Student: The target is a SWIM-type domain-containing protein from an Actinomycetota bacterium.

Target sequence: MHDQFSAPTPARTSTGQDGQPESKRIPEYHLRGLGILTISAQEILESYRGGGHWLVPSGTDPSKSYEVRVGTRPDRNRCECRGWDSHRHCSHLVAASRVAKASAVCDSCGKRCWQHDLVEVQEDDGLLSWHEGDRLCRSCVRDGAWA

Starting minibinder: QSLSPEQRRKVAYLIRSFRRIREKLQGYNPRAVRAIEEALRRLERGEDITEETIRRLMRLVRILEQ

The two are predicted to dock like this:
Amino acid sequence: MHDQFSAPTPARTSTGQDGQPESKRIPEYHLRGLGILTISAQEILESYRGGGHWLVPSGTDPSKSYEVRVGTRPDRNRCECRGWDSHRHCSHLVAASRVAKASAVCDSCGKRCWQHDLVEVQEDDGLLSWHEGDRLCRSCVRDGAWA
Amino acid sequence: QSLSPEQRRKVAYLIRSFRRIREKLQGYNPRAVRAIEEALRRLERGEDITEETIRRLMRLVRILEQ
């Protein structure tokens, strides 16, 4: 069994020649992605399973989620939804990419955290528990503190 | 509300940002728009404004506008 092989390039059919700046015209899939983020950013963060793998709720079906891979390069991005299969962009990738960019893994415990919730170590501690530049979640900072 | 000057500045920023985001999402995401309108109502009326609430909303705005 095989999927269709032809290279799909229909994503250019909506190219506006009305002279509007690109910044004034936001694609509909992007706006839907921002909507998913508004409701579900924490859920998406908590779904992280390593390797750039996330679960993103459907914007239209509350009982459904899609597996999304956010790669280190755009050509490694993937979503299991039909929009991605057809157009190589989708709202779920927009949402997951934003969560990925706004978060990082705690260098001590490996939990994925919002970057604002991470504390950067300013200098090595004398116990070799962490090093200058490490990013630690609040739990690890508290547990590593000397009391 | 007995908010610090810093907290008041953050609340003002949040109100401006959510108004911008609401305009952007109008007509596309009714659930998201409704959530933003509830957040704006609480911010503008000063209802349940704690430091944790401000931190959570600041984080959300940063993600939405990054």
């Amino acid at each position: 069994m095989h999927d269709q092989f032809s290279a799909p390039t229909p994503a250019r059919t909506s190219t506006g020649q009305d002279g509007q700046p690109e910044s004034k015209r936001i694609p509909e899939y992007h706006l839907r992605g921002l909507g998913i983020l508004t409701i579900s950013a924490q859920e998406i963060l908590e779904s992280y399973r390593g390797g750039g793998h996330w679960l993103v709720p459907s914007g239209t079906d509350p009982s459904k989620s899609y597996e999304v891979r956010v790669g280190t390069r755009p050509d490694r991005n993937r979503c299991e939804c039909r929009g991605w299969d057809s157009h190589r962009h989708c709202s779920h990738l927009v949402a997951a990419s934003r969560v990925a960019k706004a978060s990082a893994v705690c260098d001590s415990c490996g939990k994925r955290c919002w970057q604002h919730d991470l504390v950067e170590v300013q200098e090595d501690d004398g116990l070799l528990s962490w090093h200058e530049g490490d990013r630690l979640c609040r739990s690890c900072v508290r547990d590593g503190a000397w009391a | 509300q007995s908010l610090s000057p810093e907290q008041r500045r953050k609340v003002a920023y949040l109100i401006r940002s959510f108004r911008r985001i609401r305009e952007k999402l109008q007509g596309y995401n009714p659930r998201a728009v409704r959530a933003i309108e509830e957040a704006l109502r609480r911010l503008e009326r000063g209802e349940d404004i704690t430091e944790e609430t401000i931190r959570r909303l600041m984080r959300l705005v940063r993600i939405l506008e990054q």

Every structure and outcome here is a computed prediction, with no laboratory measurement behind it.

What does the binder swap p.Ala32Leu do?

Tutor: It is expected to reduce affinity sharply. Ala32, in the binder's second helix, rests against target Gly35 and Thr38, and with leucine the binder can no longer be placed reliably. Glycine lets a neighbouring helix come very close, so there is probably no room for a larger side chain. The starting design remains the parent.

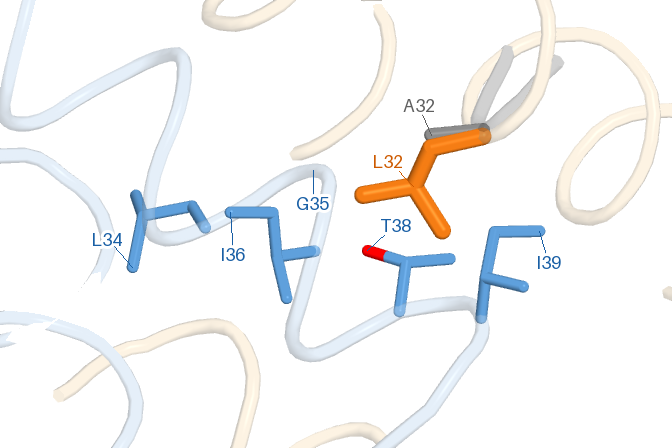
The p.Ala32Leu variant is laid onto the parent's pose, with the old side chain gray, the new one orange and target Leu34, Gly35, Ile36, Thr38 and Ile39 blue. The close-ups each come from a single predicted structure, whose polar contacts are dashed; some don't hold up in repeat predictions, and the text doesn't count them.

Student: How does p.Leu60Glu fare?

Tutor: This candidate is expected to hurt badly. Leu60, in the binder's third helix, only grazes target Leu37 and Thr38, and glutamate finds no lasting contact. So small a loss hardly explains the result. Leucine may support the binder's fold, or a charge may be costly beside this largely nonpolar surface.

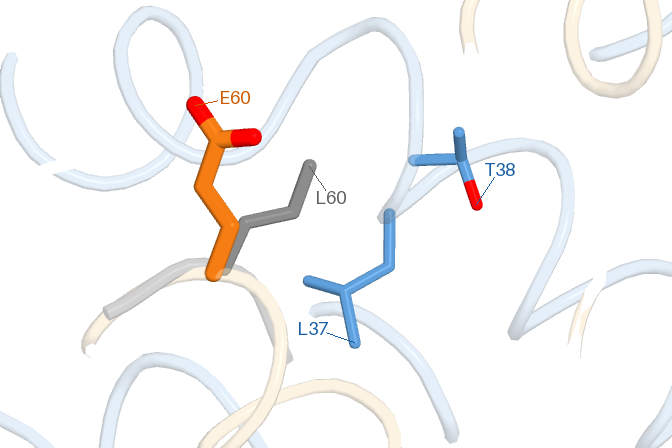
The p.Leu60Glu swap is shown beside target Leu37 and Thr38.

Student: And p.Arg31Lys?

Tutor: Expect it to reduce affinity. In the second helix, arginine just brushes target Ile39, whereas lysine settles against it. With the charge kept and the contact fuller, the interface offers no clear reason for the setback.

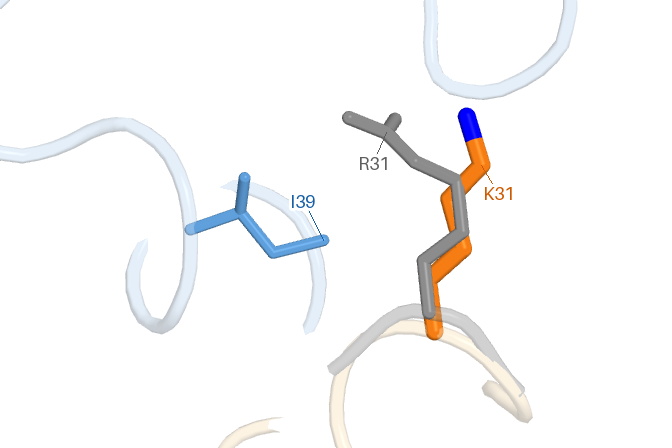
Target Ile39 appears next to p.Arg31Lys.

Student: What about p.Gln66Glu?

Tutor: Predicted affinity is about the same. The binder's last residue, Gln66, lies against target Arg98 and Lys101 and hydrogen-bonds to the backbone of Arg98. Glutamate only skims them, though attraction to their positive charges may make up the difference.

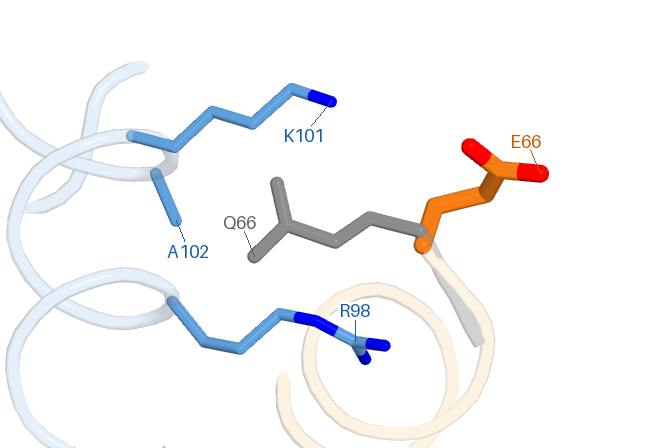
The p.Gln66Glu swap is drawn with target Arg98, Lys101 and Ala102.

Student: What happens with p.Ala32Lys?

Tutor: Lysine is expected to hurt severely. Alanine's fit against target Gly35 and Thr38 gives way to an uncertain binding position. A greasy side chain and a charged one both fail here, which points to size as the problem.

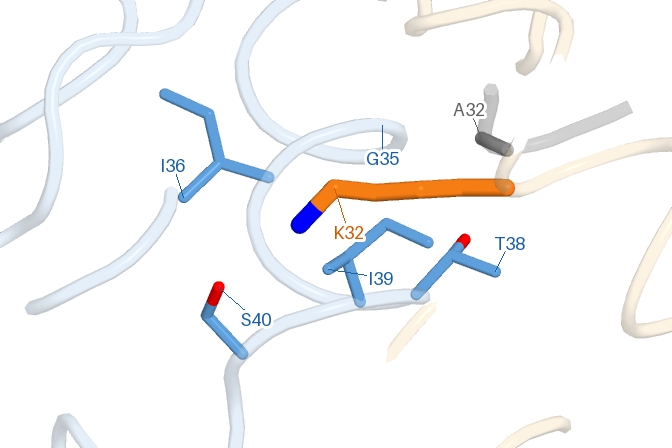
The p.Ala32Lys variant is overlaid on the parent's pose near target Gly35, Thr38 and Ile39.

Student: How does p.Arg59Tyr compare with the parent?

Tutor: It is expected to leave affinity largely unchanged. Arg59, in the binder's third helix, leans on target Trp114 and forms a salt bridge with Asp117. Tyrosine instead meets target His116 and hydrogen-bonds to its backbone. The binder shifts, and its Arg55 picks up a salt bridge to Asp117, perhaps compensating.

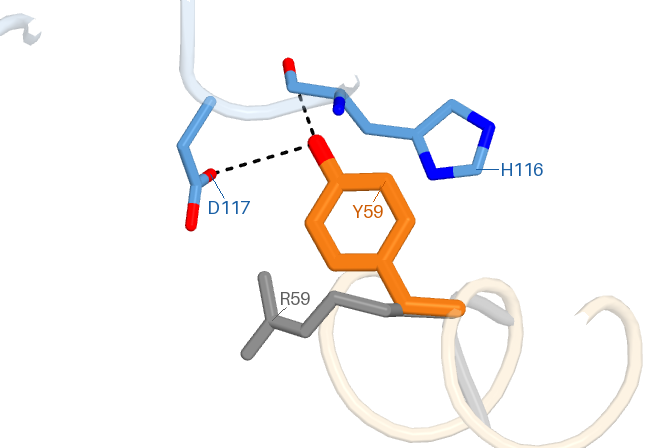
The parent is laid onto the p.Arg59Tyr pose, with target His116 and Asp117.

Student: What does p.Tyr28Val do?

Tutor: This swap is expected to enhance affinity. In the loop between the binder's first two helices, tyrosine contacts target Glu28 and Leu31. Valine keeps Leu31 and trades Glu28 for target Arg32. A compact nonpolar side chain may let the loop sit more comfortably against the target helix. This candidate becomes the parent.

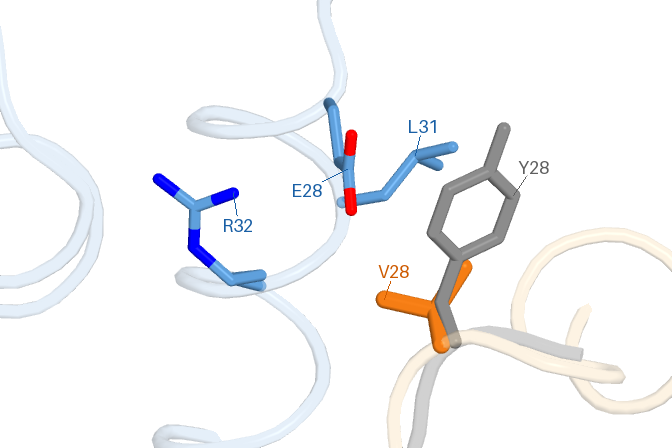
Target Glu28, Leu31 and Arg32 are shown around p.Tyr28Val.

Student: And p.Arg59Glu?

Tutor: No real change in affinity is expected. Glutamate still rests on target Trp114, but the salt bridge to target Asp117 turns into a meeting of negative charges. Tolerance of that reversal suggests the bridge contributes little.

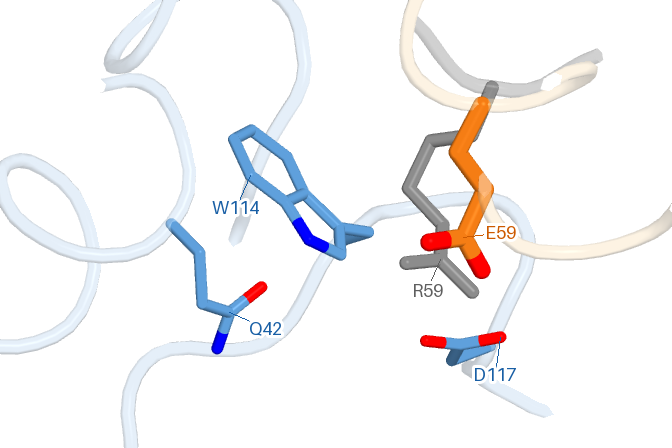
The p.Arg59Glu swap appears with target Gln42, Trp114 and Asp117.

Student: What is the outcome of p.Leu25Ala?

Tutor: It is expected to reduce affinity greatly. Leu25, in the binder's first helix, reaches across target Leu31, Leu34 and Gly35. With alanine, no dependable arrangement of the complex emerges. A methyl group is probably too short to cover that hydrophobic patch.

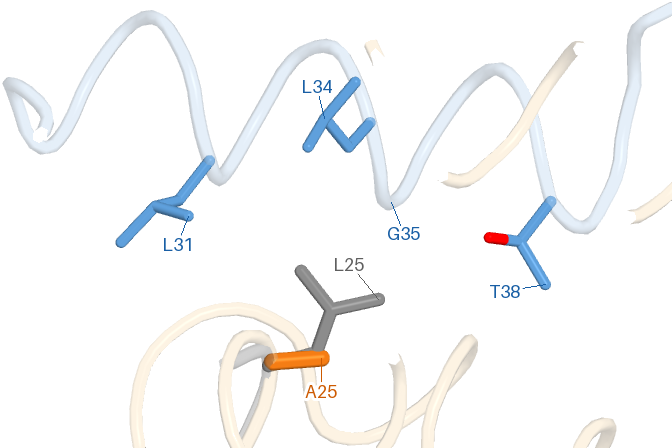
The p.Leu25Ala variant is set on the parent's pose beside target Leu31, Leu34, Gly35 and Thr38.

Student: How about p.Gln66Arg?

Tutor: That one is expected to hurt. In this parent the terminal glutamine lies against target Arg98, which the new arginine scarcely reaches. Repulsion from target Arg98 and Lys101 is a plausible cause, and it fits the earlier tolerance of glutamate.

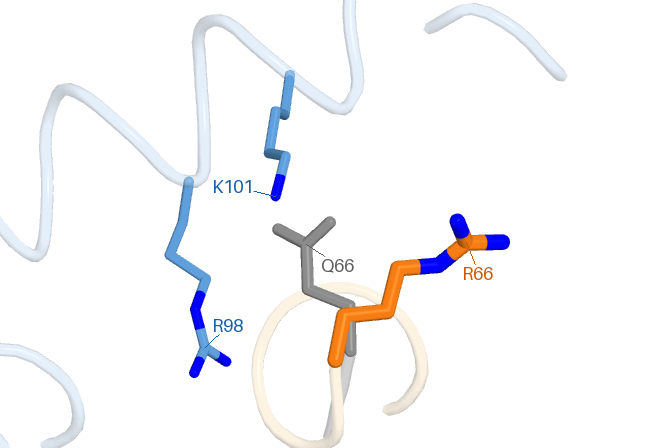
Target Arg98 and Lys101 are drawn with p.Gln66Arg.

Student: What follows from p.Leu64Pro?

Tutor: A large reduction in affinity is expected. Binder Leu64 nestles among target Leu34, Leu37 and Thr38, while its backbone hydrogen-bonds to target Arg98. Proline leaves the binder without a convincing placement, likely because it both removes hydrophobic bulk and distorts the third helix.

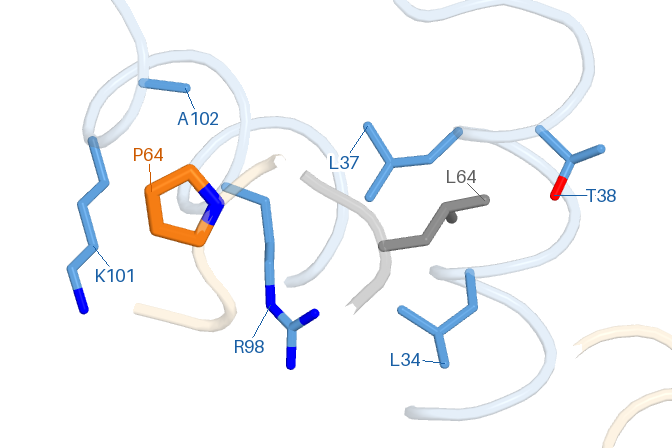
The p.Leu64Pro variant is overlaid on the parent's pose near target Leu34, Leu37, Thr38 and Arg98.

Student: And p.Arg59Lys?

Tutor: Lysine is expected to reduce affinity. It retains arginine's contact with target Trp114 and the salt bridge to Asp117, and it adds target His116. These contacts don't explain the loss, but they show that keeping the bridge is no guarantee.

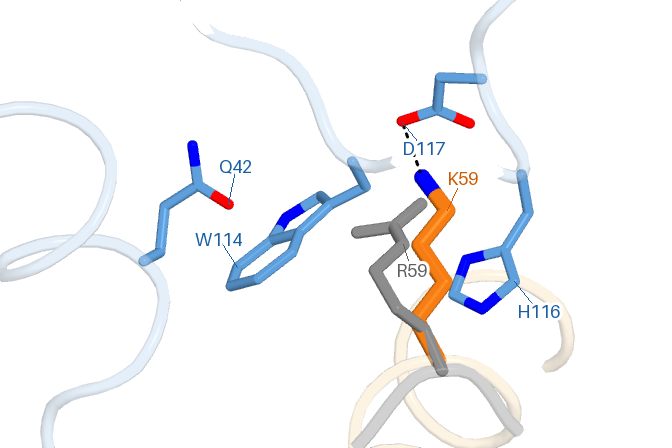
The p.Arg59Lys swap is shown among target Gln42, Trp114, His116 and Asp117.

Student: Where does p.Arg31Tyr land?

Tutor: About level with the parent in predicted affinity. Binder Arg31 sits against target Ile39 in this parent, and tyrosine makes only glancing contact, so the ring seems to find no useful surface to cover.

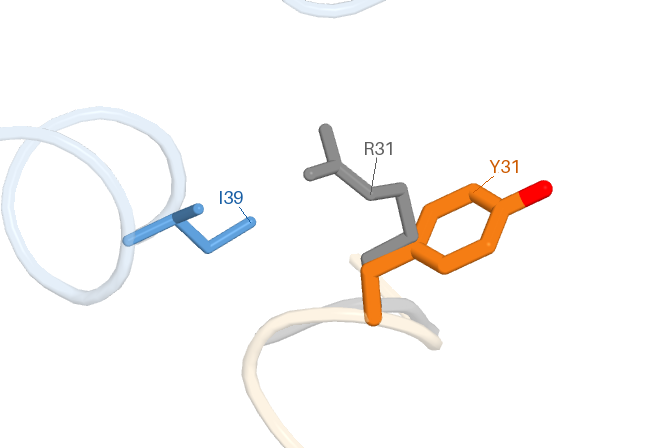
The p.Arg31Tyr swap is pictured beside target Ile39.

Student: What does p.Arg55Asp change?

Tutor: It is expected neither to help nor to hurt. Arg55, in the binder's third helix, lies near the similarly positive target Arg138. Aspartate removes that pairing but holds no contact of its own, while binder Arg59 gains packing against target Asp117. Any repulsion at this edge appears to cost little.

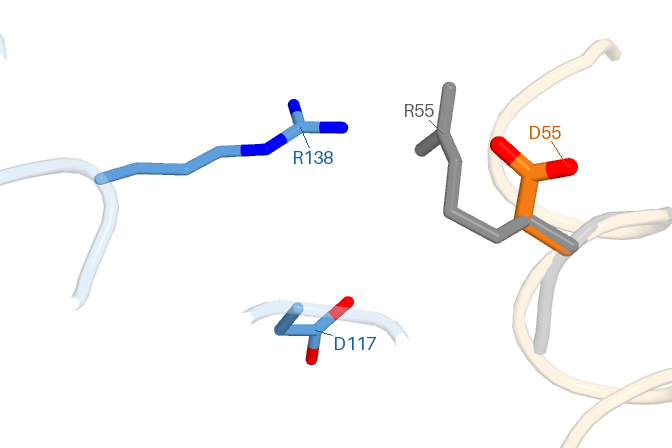
Target Asp117 and Arg138 appear with p.Arg55Asp.

Student: How does p.Arg31Phe do?

Tutor: Affinity is expected to hold steady. Like tyrosine, phenylalanine loosens arginine's contact with target Ile39 to a light touch. An aromatic ring seems to offer nothing here, with or without a hydroxyl.

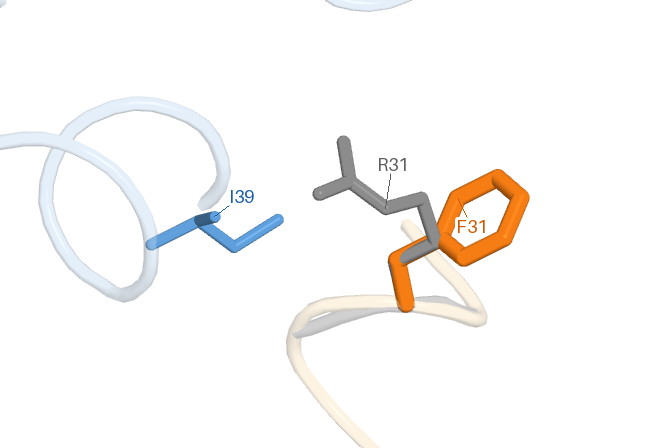
Target Ile39 is drawn alongside p.Arg31Phe.

Student: What about p.Arg59Ile?

Tutor: Isoleucine is expected to help. It gives up arginine's salt bridge to target Asp117, keeps Trp114 and adds His116. A branched hydrophobic side chain may suit those target rings. Lysine reaches them too and fares worse, so the benefit probably lies in isoleucine's shape and lack of charge. This candidate, which also carries Val28, is the new parent.

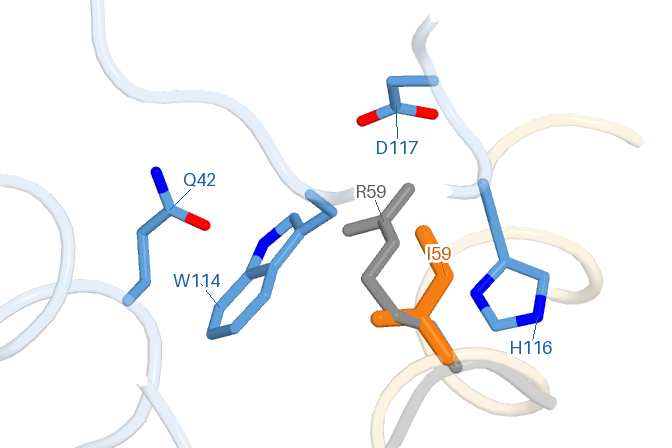
The p.Arg59Ile swap is shown with target Gln42, Trp114, His116 and Asp117.

Student: And p.Glu52Asp?

Tutor: The prediction is for much the same affinity. Glu52, in the binder's third helix, hardly reaches target Arg138, and the shorter aspartate has no persistent partner. That faint contact looks dispensable.

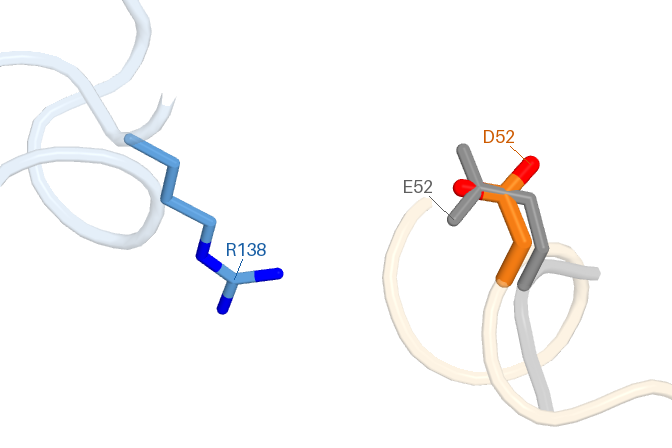
Target Arg138 is pictured with p.Glu52Asp.

Student: What comes of p.Glu65Pro?

Tutor: It is expected to hurt a great deal. Glutamate only brushes target Arg98, and proline actually presses against both Arg98 and target Leu34. However, binder Leu64 loses its contact with target Thr38 and its backbone hydrogen bond to Arg98. Proline, lacking an amide hydrogen, probably deforms the helix end and displaces its neighbour.

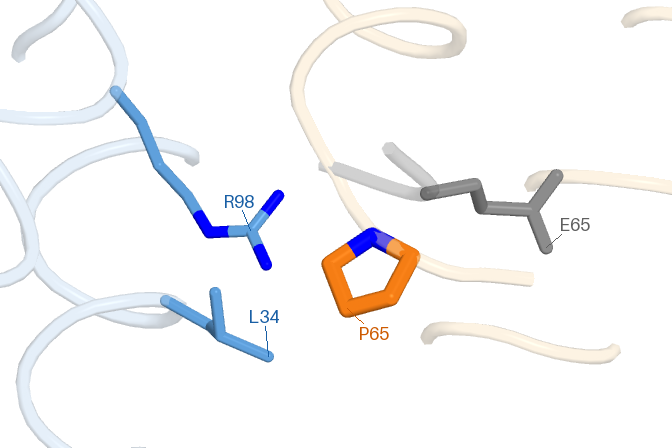
The p.Glu65Pro swap appears beside target Leu34 and Arg98.

Student: How does p.Ile63Leu fare?

Tutor: Little difference in affinity is expected. Ile63, in the binder's third helix, touches target Leu37, Arg98, Ala102 and Trp114. Leucine lets go of Leu37 and Ala102 but keeps the others, along with the backbone hydrogen bond to Arg98, and that apparently suffices.

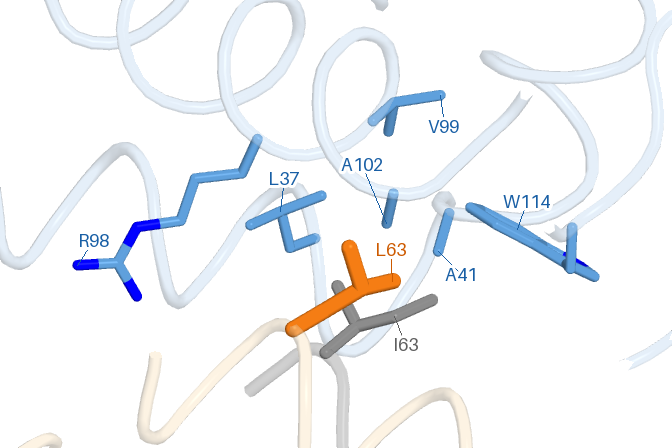
Target Leu37, Ala41, Arg98, Val99, Ala102 and Trp114 are drawn around p.Ile63Leu.

Student: Which design is best overall?

Tutor: The one carrying p.Tyr28Val/p.Arg59Ile, a pair expected to enhance affinity greatly over the start. Its interface is modelled with confidence.

Final sequence: QSLSPEQRRKVAYLIRSFRRIREKLQGVNPRAVRAIEEALRRLERGEDITEETIRRLMILVRILEQ

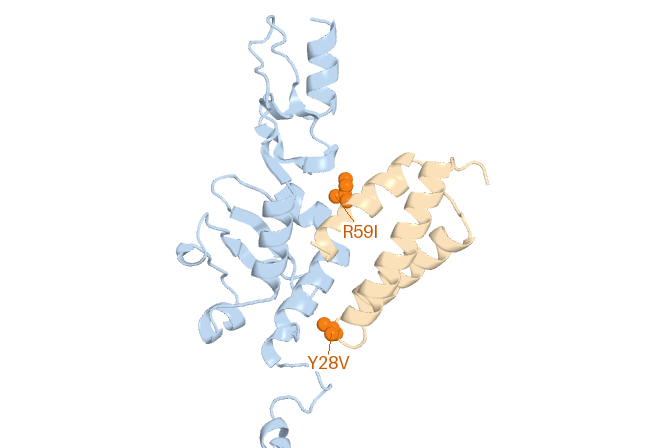
The final complex shows the target in pale blue and the binder in pale orange, with the p.Tyr28Val/p.Arg59Ile side chains as orange spheres.

Student: So what does this target want from a binder?

Tutor: The predictions favor a close, mostly nonpolar fit along the target helix from Leu31 to Ile39. On the binder, that means leucines at 25 and 64, a small alanine at 32 and a compact valine at 28, with Leu60 kept nearby. Against target Trp114 and His116, they prefer isoleucine at binder position 59 to a salt-bridging residue. Position 63 accepts isoleucine or leucine, and the backbone at 63 and 64 hydrogen-bonds to target Arg98. Binder Asn29, Ile36 and Arg62 also make contact, but no swap tests them.

There is some freedom at binder positions 31, 52, 55 and 66, though lysine at 31 and arginine at 66 are disfavored, as is lysine at 59. Above all, the predictions favor avoiding bulk at 32, a shortened side chain at 25, a negative charge at 60 and proline at 64 or 65.